Mutating a nanobody against a cupin domain-containing protein

The target is a cupin domain-containing protein from Actinomycetes: MAGTHKKPEELDTELTGGIKSGGEEWGEFTVRYVEVPAGTDVTPLLKGMPGDLCQCPHWGLMLKGEMWQRYADGSEMVTREGELFYWPPGHTGINHVDATFIEFSPTTDLRPVIEHMARLLE

The starting nanobody, numbered sequentially along its chain, is: QVQLVETGGGLVQAGGSLRLSCATSGFTFSEYSMGWYRQAPGKERELVASIWTDGLAPYADSVKGRFTISRDNAKNTISLEMNSLKPDDTAVYYCNILSALPDIPNNWGQGTQVTVSS

All structures and mutation effects described here are computational predictions, not measurements.

1. The starting nanobody is the first template, the best design so far against which a variant is compared. P58I changes a CDR2 proline resting on target W68, and S99T changes a CDR3 serine that grazes target G39, D41 and P44. With these mutations, the binder's predicted hold on the target tightens. I58 reaches target H96 as well as W68, while T99 stays in light contact and binder D61 loses its salt bridge to target R80. Wider coverage of the aromatic rings may explain the gain, and both mutations enter the template.

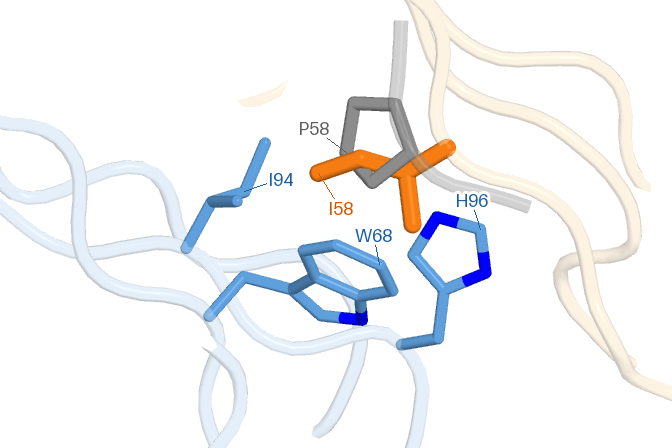
P58I, with the old side chain in gray, the new one in orange, and target W68, I94 and H96 in blue. Each close-up shows one of several predicted models, with close polar atoms joined by dashes; the text goes by what most predictions agree on, which may be fewer bonds.

2. In CDR2, D54W replaces an aspartate salt-bridged to target R70, and L56Y replaces a leucine lying against target R70 and E76. Owing to the pair, the modelled complex weakens sharply, so the template stays. W54 leans on R70 and Y56 hydrogen-bonds to E76, but these contacts probably cannot make up for the lost charge pairing.

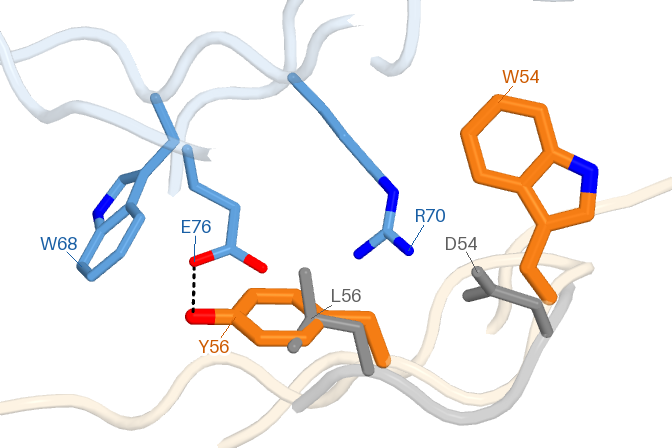
D54W and L56Y beside target W68, R70 and E76.

3. E31Q neutralizes a CDR1 glutamate paired with target K47, and L98I reshapes a CDR3 leucine touching target G39 and I94. My guess is that this variant weakens binding, and it is dropped. Q31 only brushes K47, whereas I98 adds contact with target T40 and D41. The cost could lie in the missing salt bridge or in isoleucine's branching close to the backbone.

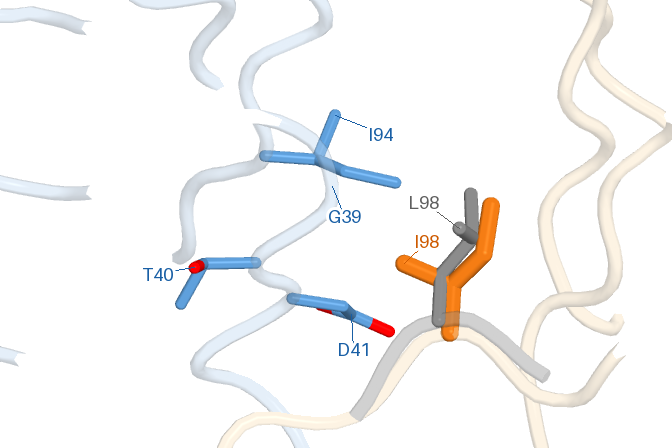
L98I among target G39, T40, D41 and I94.

4. Y32W enlarges a CDR1 tyrosine resting on target P44, and S50P replaces a CDR2 serine hydrogen-bonded to target H96. With these changes, the predicted hold loosens greatly, and neither is kept. W32 still meets P44, but P50 trades H96 for target I94. Proline lacks serine's hydroxyl and constrains the backbone, either of which could matter.

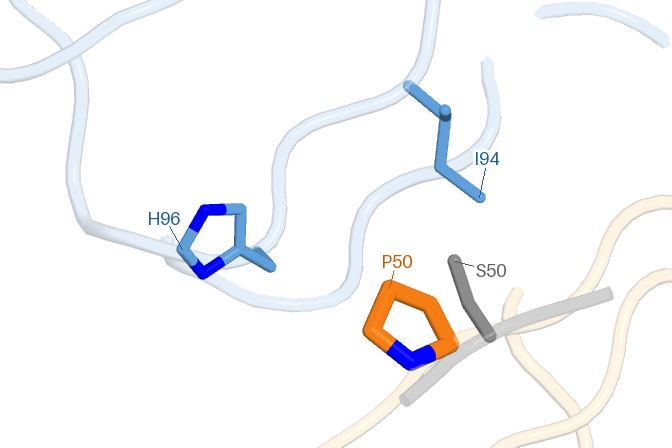
S50P near target I94 and H96.

5. S33H alters a CDR1 serine hydrogen-bonded to target D41. A100L enlarges a CDR3 alanine that touches target L45 and forms a backbone hydrogen bond with D41. Owing to these mutations, the computed complex weakens severely, and the template stands. The binder cannot be placed reliably, so its new contacts are unknown, but larger side chains may crowd the approach to D41.

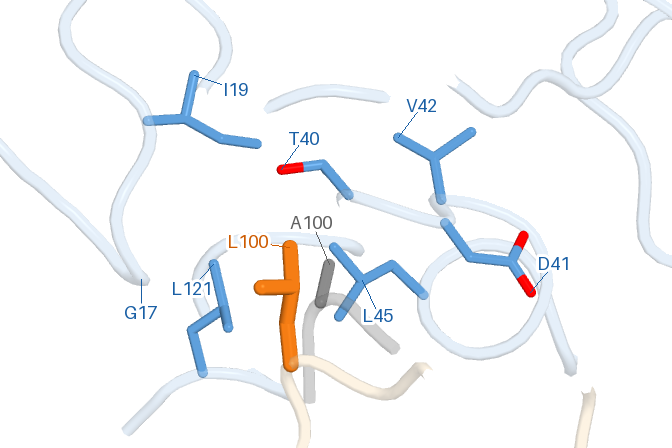
A100L with nearby target residues, including I19, D41, L45 and L121.

6. S50F and L56W put aromatic rings in CDR2, where the serine bonds to target H96 and the leucine lies against target R70 and E76. I expect much weaker binding, and the variant is discarded. F50 meets target D41 and I94 instead of H96, W56 keeps only R70, and binder I58 also loses H96. The added bulk seems to disturb neighboring contacts.

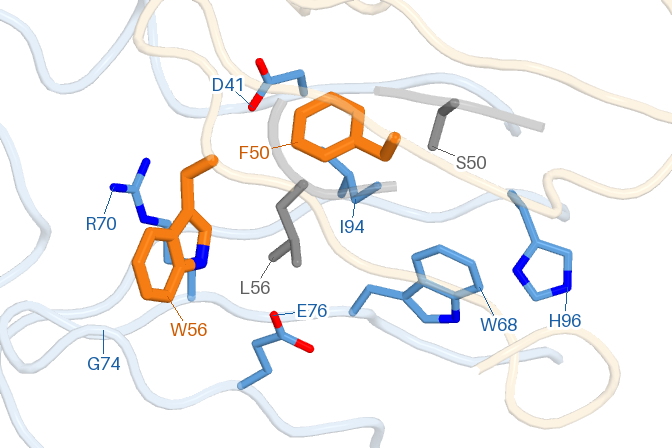
S50F and L56W with target D41, R70, E76, I94 and H96.

7. In CDR3, L98K replaces the leucine against target G39 and I94, and L101G removes a side chain lying on target P44 and L45, both in a helix. With this pair, the predicted hold becomes far looser, so the template is retained. No dependable bound arrangement emerges. Giving up both hydrophobic side chains, one of them for a charge, is a plausible cause.

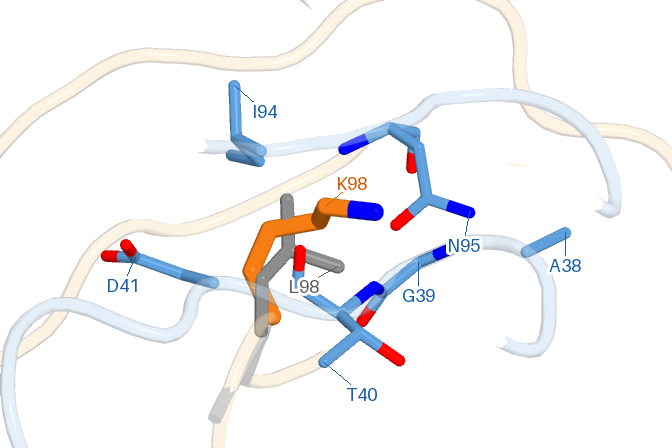
L98K laid onto the template's pose, near target G39, T40, D41 and I94.

8. In CDR1, Y32R replaces the ring on target P44, and S33A removes the hydroxyl bonded to target D41. The modelled complex stays about as strong as before, and the template is unchanged. R32 only skims P44, and A33 touches D41 without a hydrogen bond. Binder T99 gains a backbone bond to target G39, which may compensate. Small size may matter more than the hydroxyl at position 33.

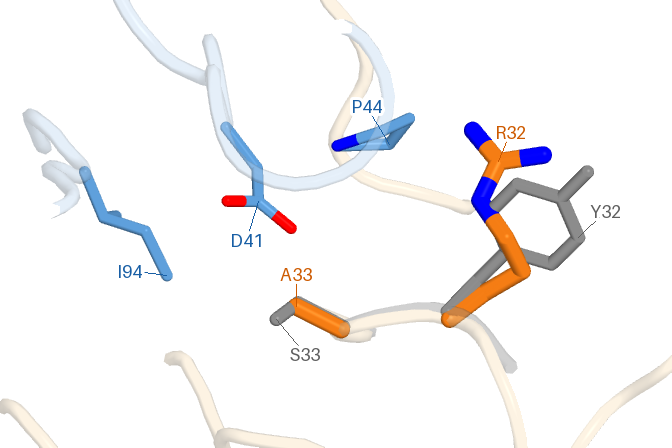
Y32R and S33A beside target D41, P44 and I94.

9. I58N makes the CDR2 contact with target W68 and H96 polar, and L101I reshapes the CDR3 leucine on target P44 and L45. My guess is that these mutations weaken binding drastically, and both are dropped. The binder's placement becomes uncertain. Asparagine may suit the aromatic patch poorly, though the change at 101 could also be responsible.

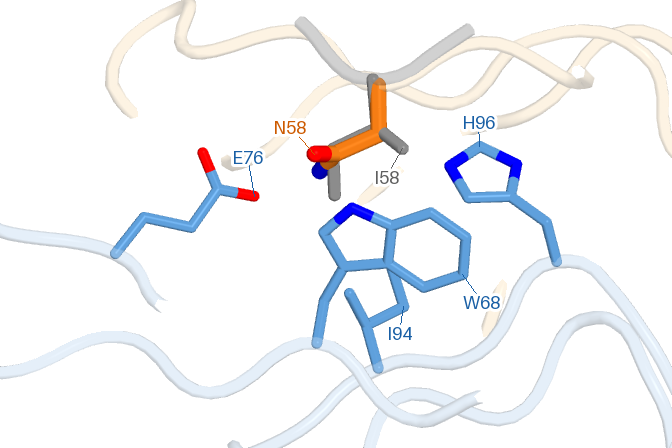
I58N near target W68, E76, I94 and H96.

10. L56G removes the CDR2 side chain against target R70 and E76, and P105T changes a CDR3 proline with no lasting target contact. With these mutations, the predicted hold tightens, and the variant becomes the template. G56 makes only faint contact with R70, and T105 stays off the target. Binder W52 gains a hydrogen bond to E76 and binder A100 a backbone bond to target G18, while binder Y32 leaves target P44. Glycine may make room for W52, and threonine may relax CDR3, but their effects cannot be separated.

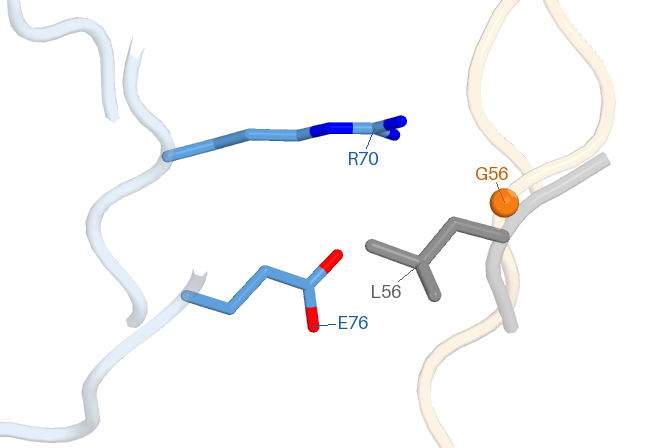
L56G beside target R70 and E76.

11. E31D shortens the CDR1 glutamate, which now only grazes target K47, and L98R replaces the CDR3 leucine against target G39 and I94. Owing to the pair, the modelled complex weakens greatly, and the template stays. The binder has no trustworthy placement. As with lysine, a long, charged side chain at 98 probably fits this nonpolar contact badly.

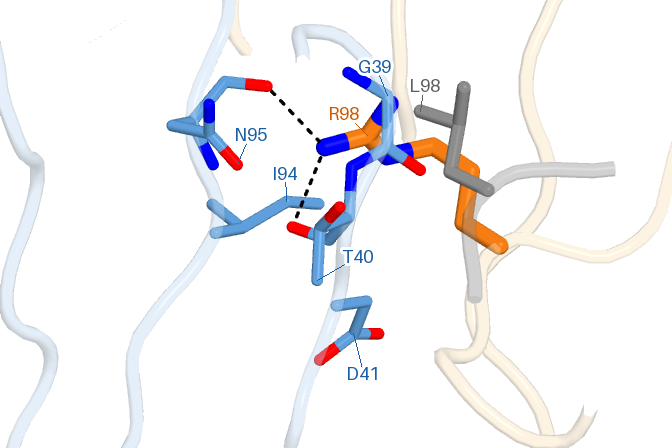
L98R among target G39, T40, D41, I94 and N95.

12. In CDR1, E31L replaces the glutamate near target K47, and S33K replaces the serine bonded to target D41. I expect binding to weaken severely, so neither is kept. The way the two proteins meet is left unresolved. Lysine could in principle pair with D41 but, like histidine, may be too large for the space.

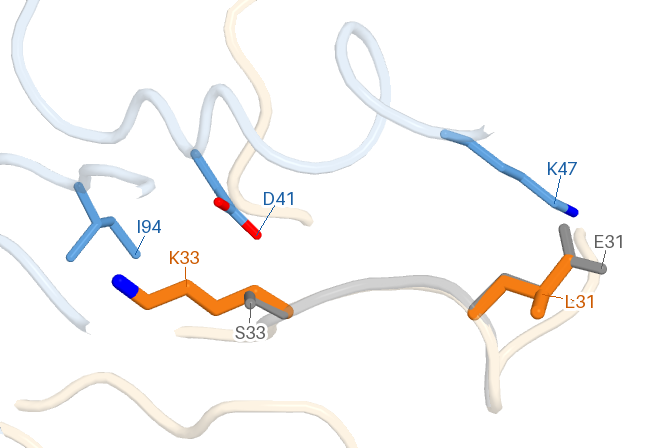
E31L and S33K laid onto the template's pose, with target D41, K47 and I94.

13. D54W again replaces the CDR2 partner of target R70, this time with A100N in CDR3, where alanine touches target L45 and forms backbone bonds to target G18 and D41. With these changes, the predicted hold loosens markedly, and the template stands. W54 bonds to target E76, while binder W52 no longer does. N100 bonds to the backbone of target G17 but loses both original backbone bonds. Those losses and the missing salt bridge probably outweigh the new contacts.

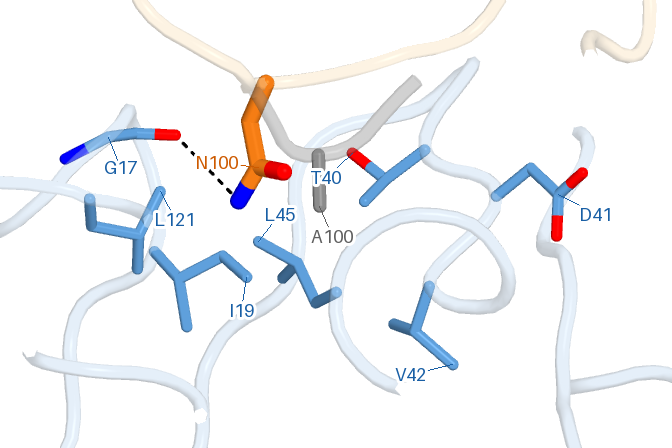
A100N with target G17, I19, D41 and L45.

14. D54Y replaces the same salt-bridging aspartate, and L101W enlarges the CDR3 leucine on target P44. Owing to these mutations, the computed complex weakens, and they are set aside. Y54 touches target R70 and bonds to target E76. W101 spreads across target P44, L45, L120 and L121, bonding to the L120 backbone. However, the salt bridge is gone and binder A100 loses its backbone bond to target D41, suggesting that broader contact does not replace these polar links.

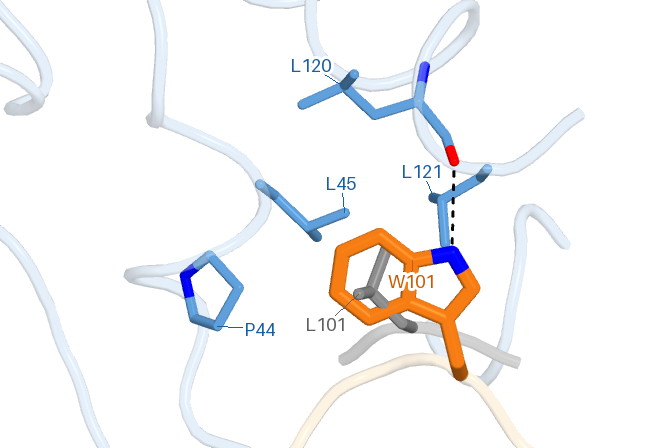
L101W against target P44, L45, L120 and L121.

15. S50G removes the CDR2 side chain bonded to target H96, and L101I changes the CDR3 leucine on target P44. My guess is that this pair weakens binding greatly, and the template stays. G50 and binder I58 are both out of contact with H96, and I101 only brushes target P44, L45 and L121. Serine 50 may help position CDR2 against the histidine.

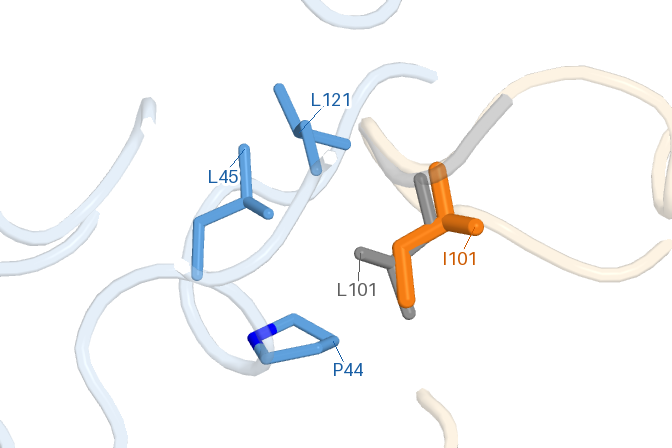
L101I near target P44, L45 and L121.

16. G56L restores the CDR2 leucine where glycine skims target R70, and T99V swaps a hydroxyl for a methyl in a CDR3 residue lightly touching target G39, T40, D41 and P44. With these mutations, the predicted hold loosens sharply, so both are dropped. L56 rests on R70 and V99 on P44, but binder W52 loses its bond to target E76, and binder A100 its bond to D41. This fits the idea that a side chain at 56 hinders W52, although valine may share the blame.

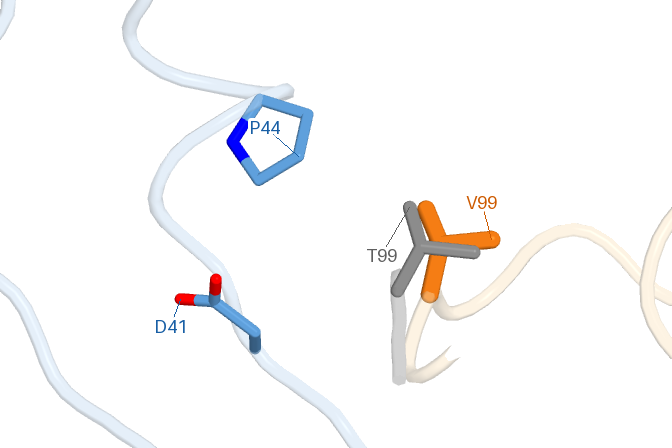
T99V beside target D41 and P44.

17. I58M replaces the CDR2 isoleucine on target W68 and H96, and T99S returns the lightly touching CDR3 threonine to serine. Owing to the pair, the modelled complex weakens, and the template is retained. M58 keeps W68 but exchanges H96 for target I94. S99 remains peripheral, and binder A100 loses its bond to target G18. Flexible methionine may fit between the rings less well than isoleucine.

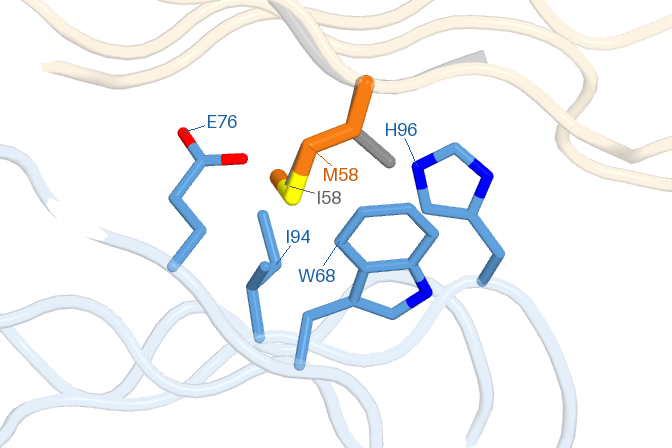
I58M among target W68, E76, I94 and H96.

18. In CDR3, L98Y replaces the leucine against target G39 and I94, and A100K replaces the alanine whose backbone bonds to target G18 and D41. I expect far weaker binding, and the variant is discarded. Y98 touches more of the target and hydrogen-bonds to its H96, but K100 loses both backbone bonds, and binder W52 loses target D41 and E76. The larger side chains probably keep the loop from seating closely.

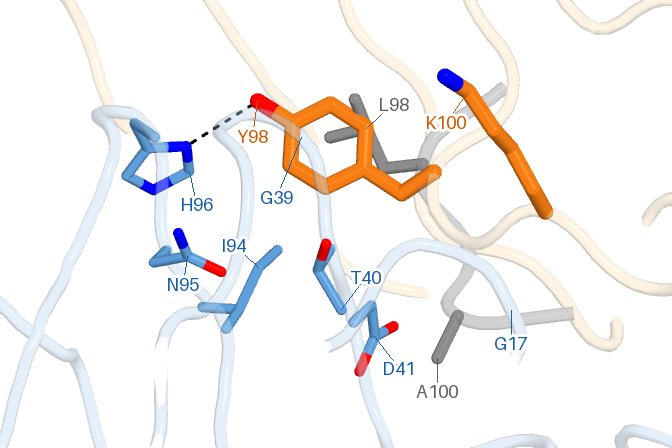
L98Y and A100K with target G17, G39, D41, I94 and H96.

19. In CDR2, W52F shrinks a tryptophan that touches target D41, R70, T92, G93 and I94 and bonds to target E76. I58A trims the isoleucine on target W68 and H96. With these mutations, the predicted hold loosens greatly, and the template stays. F52 gains W68 but loses D41, G93 and E76, having a smaller ring and no NH to donate. A58 keeps W68 and makes a backbone bond to H96, yet the two smaller side chains probably fill the interface less well.

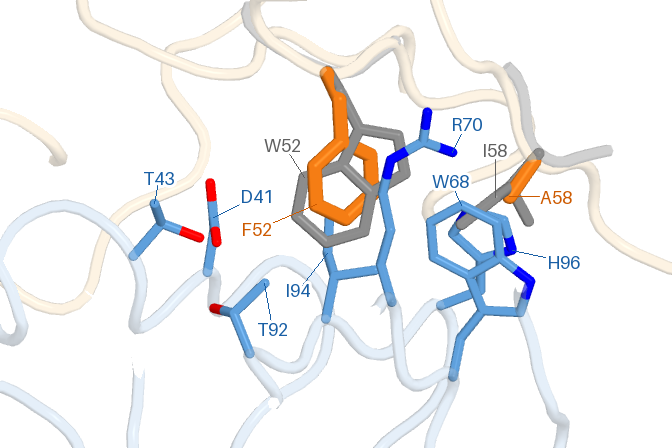
W52F and I58A with target D41, W68, R70, T92, I94 and H96.

The best design overall is variant 10, carrying L56G, P58I, S99T and P105T, and it is predicted to bind far better than the start. Its sequence is: QVQLVETGGGLVQAGGSLRLSCATSGFTFSEYSMGWYRQAPGKERELVASIWTDGGAIYADSVKGRFTISRDNAKNTISLEMNSLKPDDTAVYYCNILTALPDITNNWGQGTQVTVSS

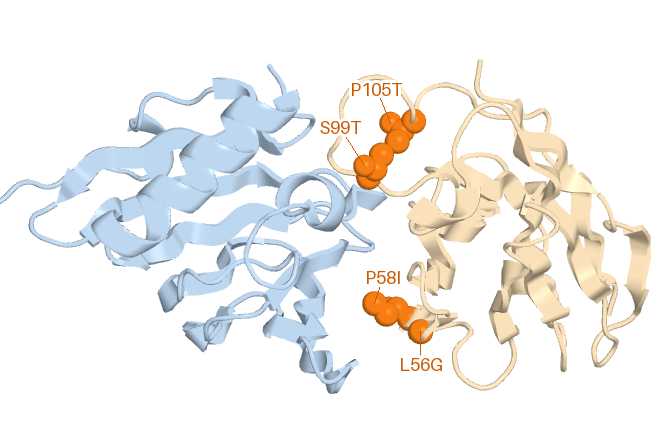
The final complex, with the target in pale blue, the binder in pale orange, and side chains that differ from the start as orange spheres.

Because the mutations came in pairs, preferences at single positions remain inferences. In CDR2, the predictions favor tryptophan at 52 to cover the target strands around R70 and I94 and bond to target E76, with glycine at 56 leaving it room. They also favor aspartate at 54 for target R70, serine at 50 for target H96, and isoleucine at 58 to span target W68 and H96.

Around target D41, the predictions favor small side chains: serine or perhaps alanine at binder position 33, and alanine at 100, whose backbone bonds to target G18 and D41. Leucine is preferred at 98 against target G39 and I94, and at 101 against target P44. Binder L47 and P102, never varied, rest on target H96 and L121. The threonines at 99 and 105 come with the predicted gains, though their contacts do not explain them.

The predictions argue against bulk at binder positions 33, 50, 56 and 100, positive charge at 98, and extra contact gained at the expense of the R70 salt bridge or the CDR3 backbone hydrogen bonds.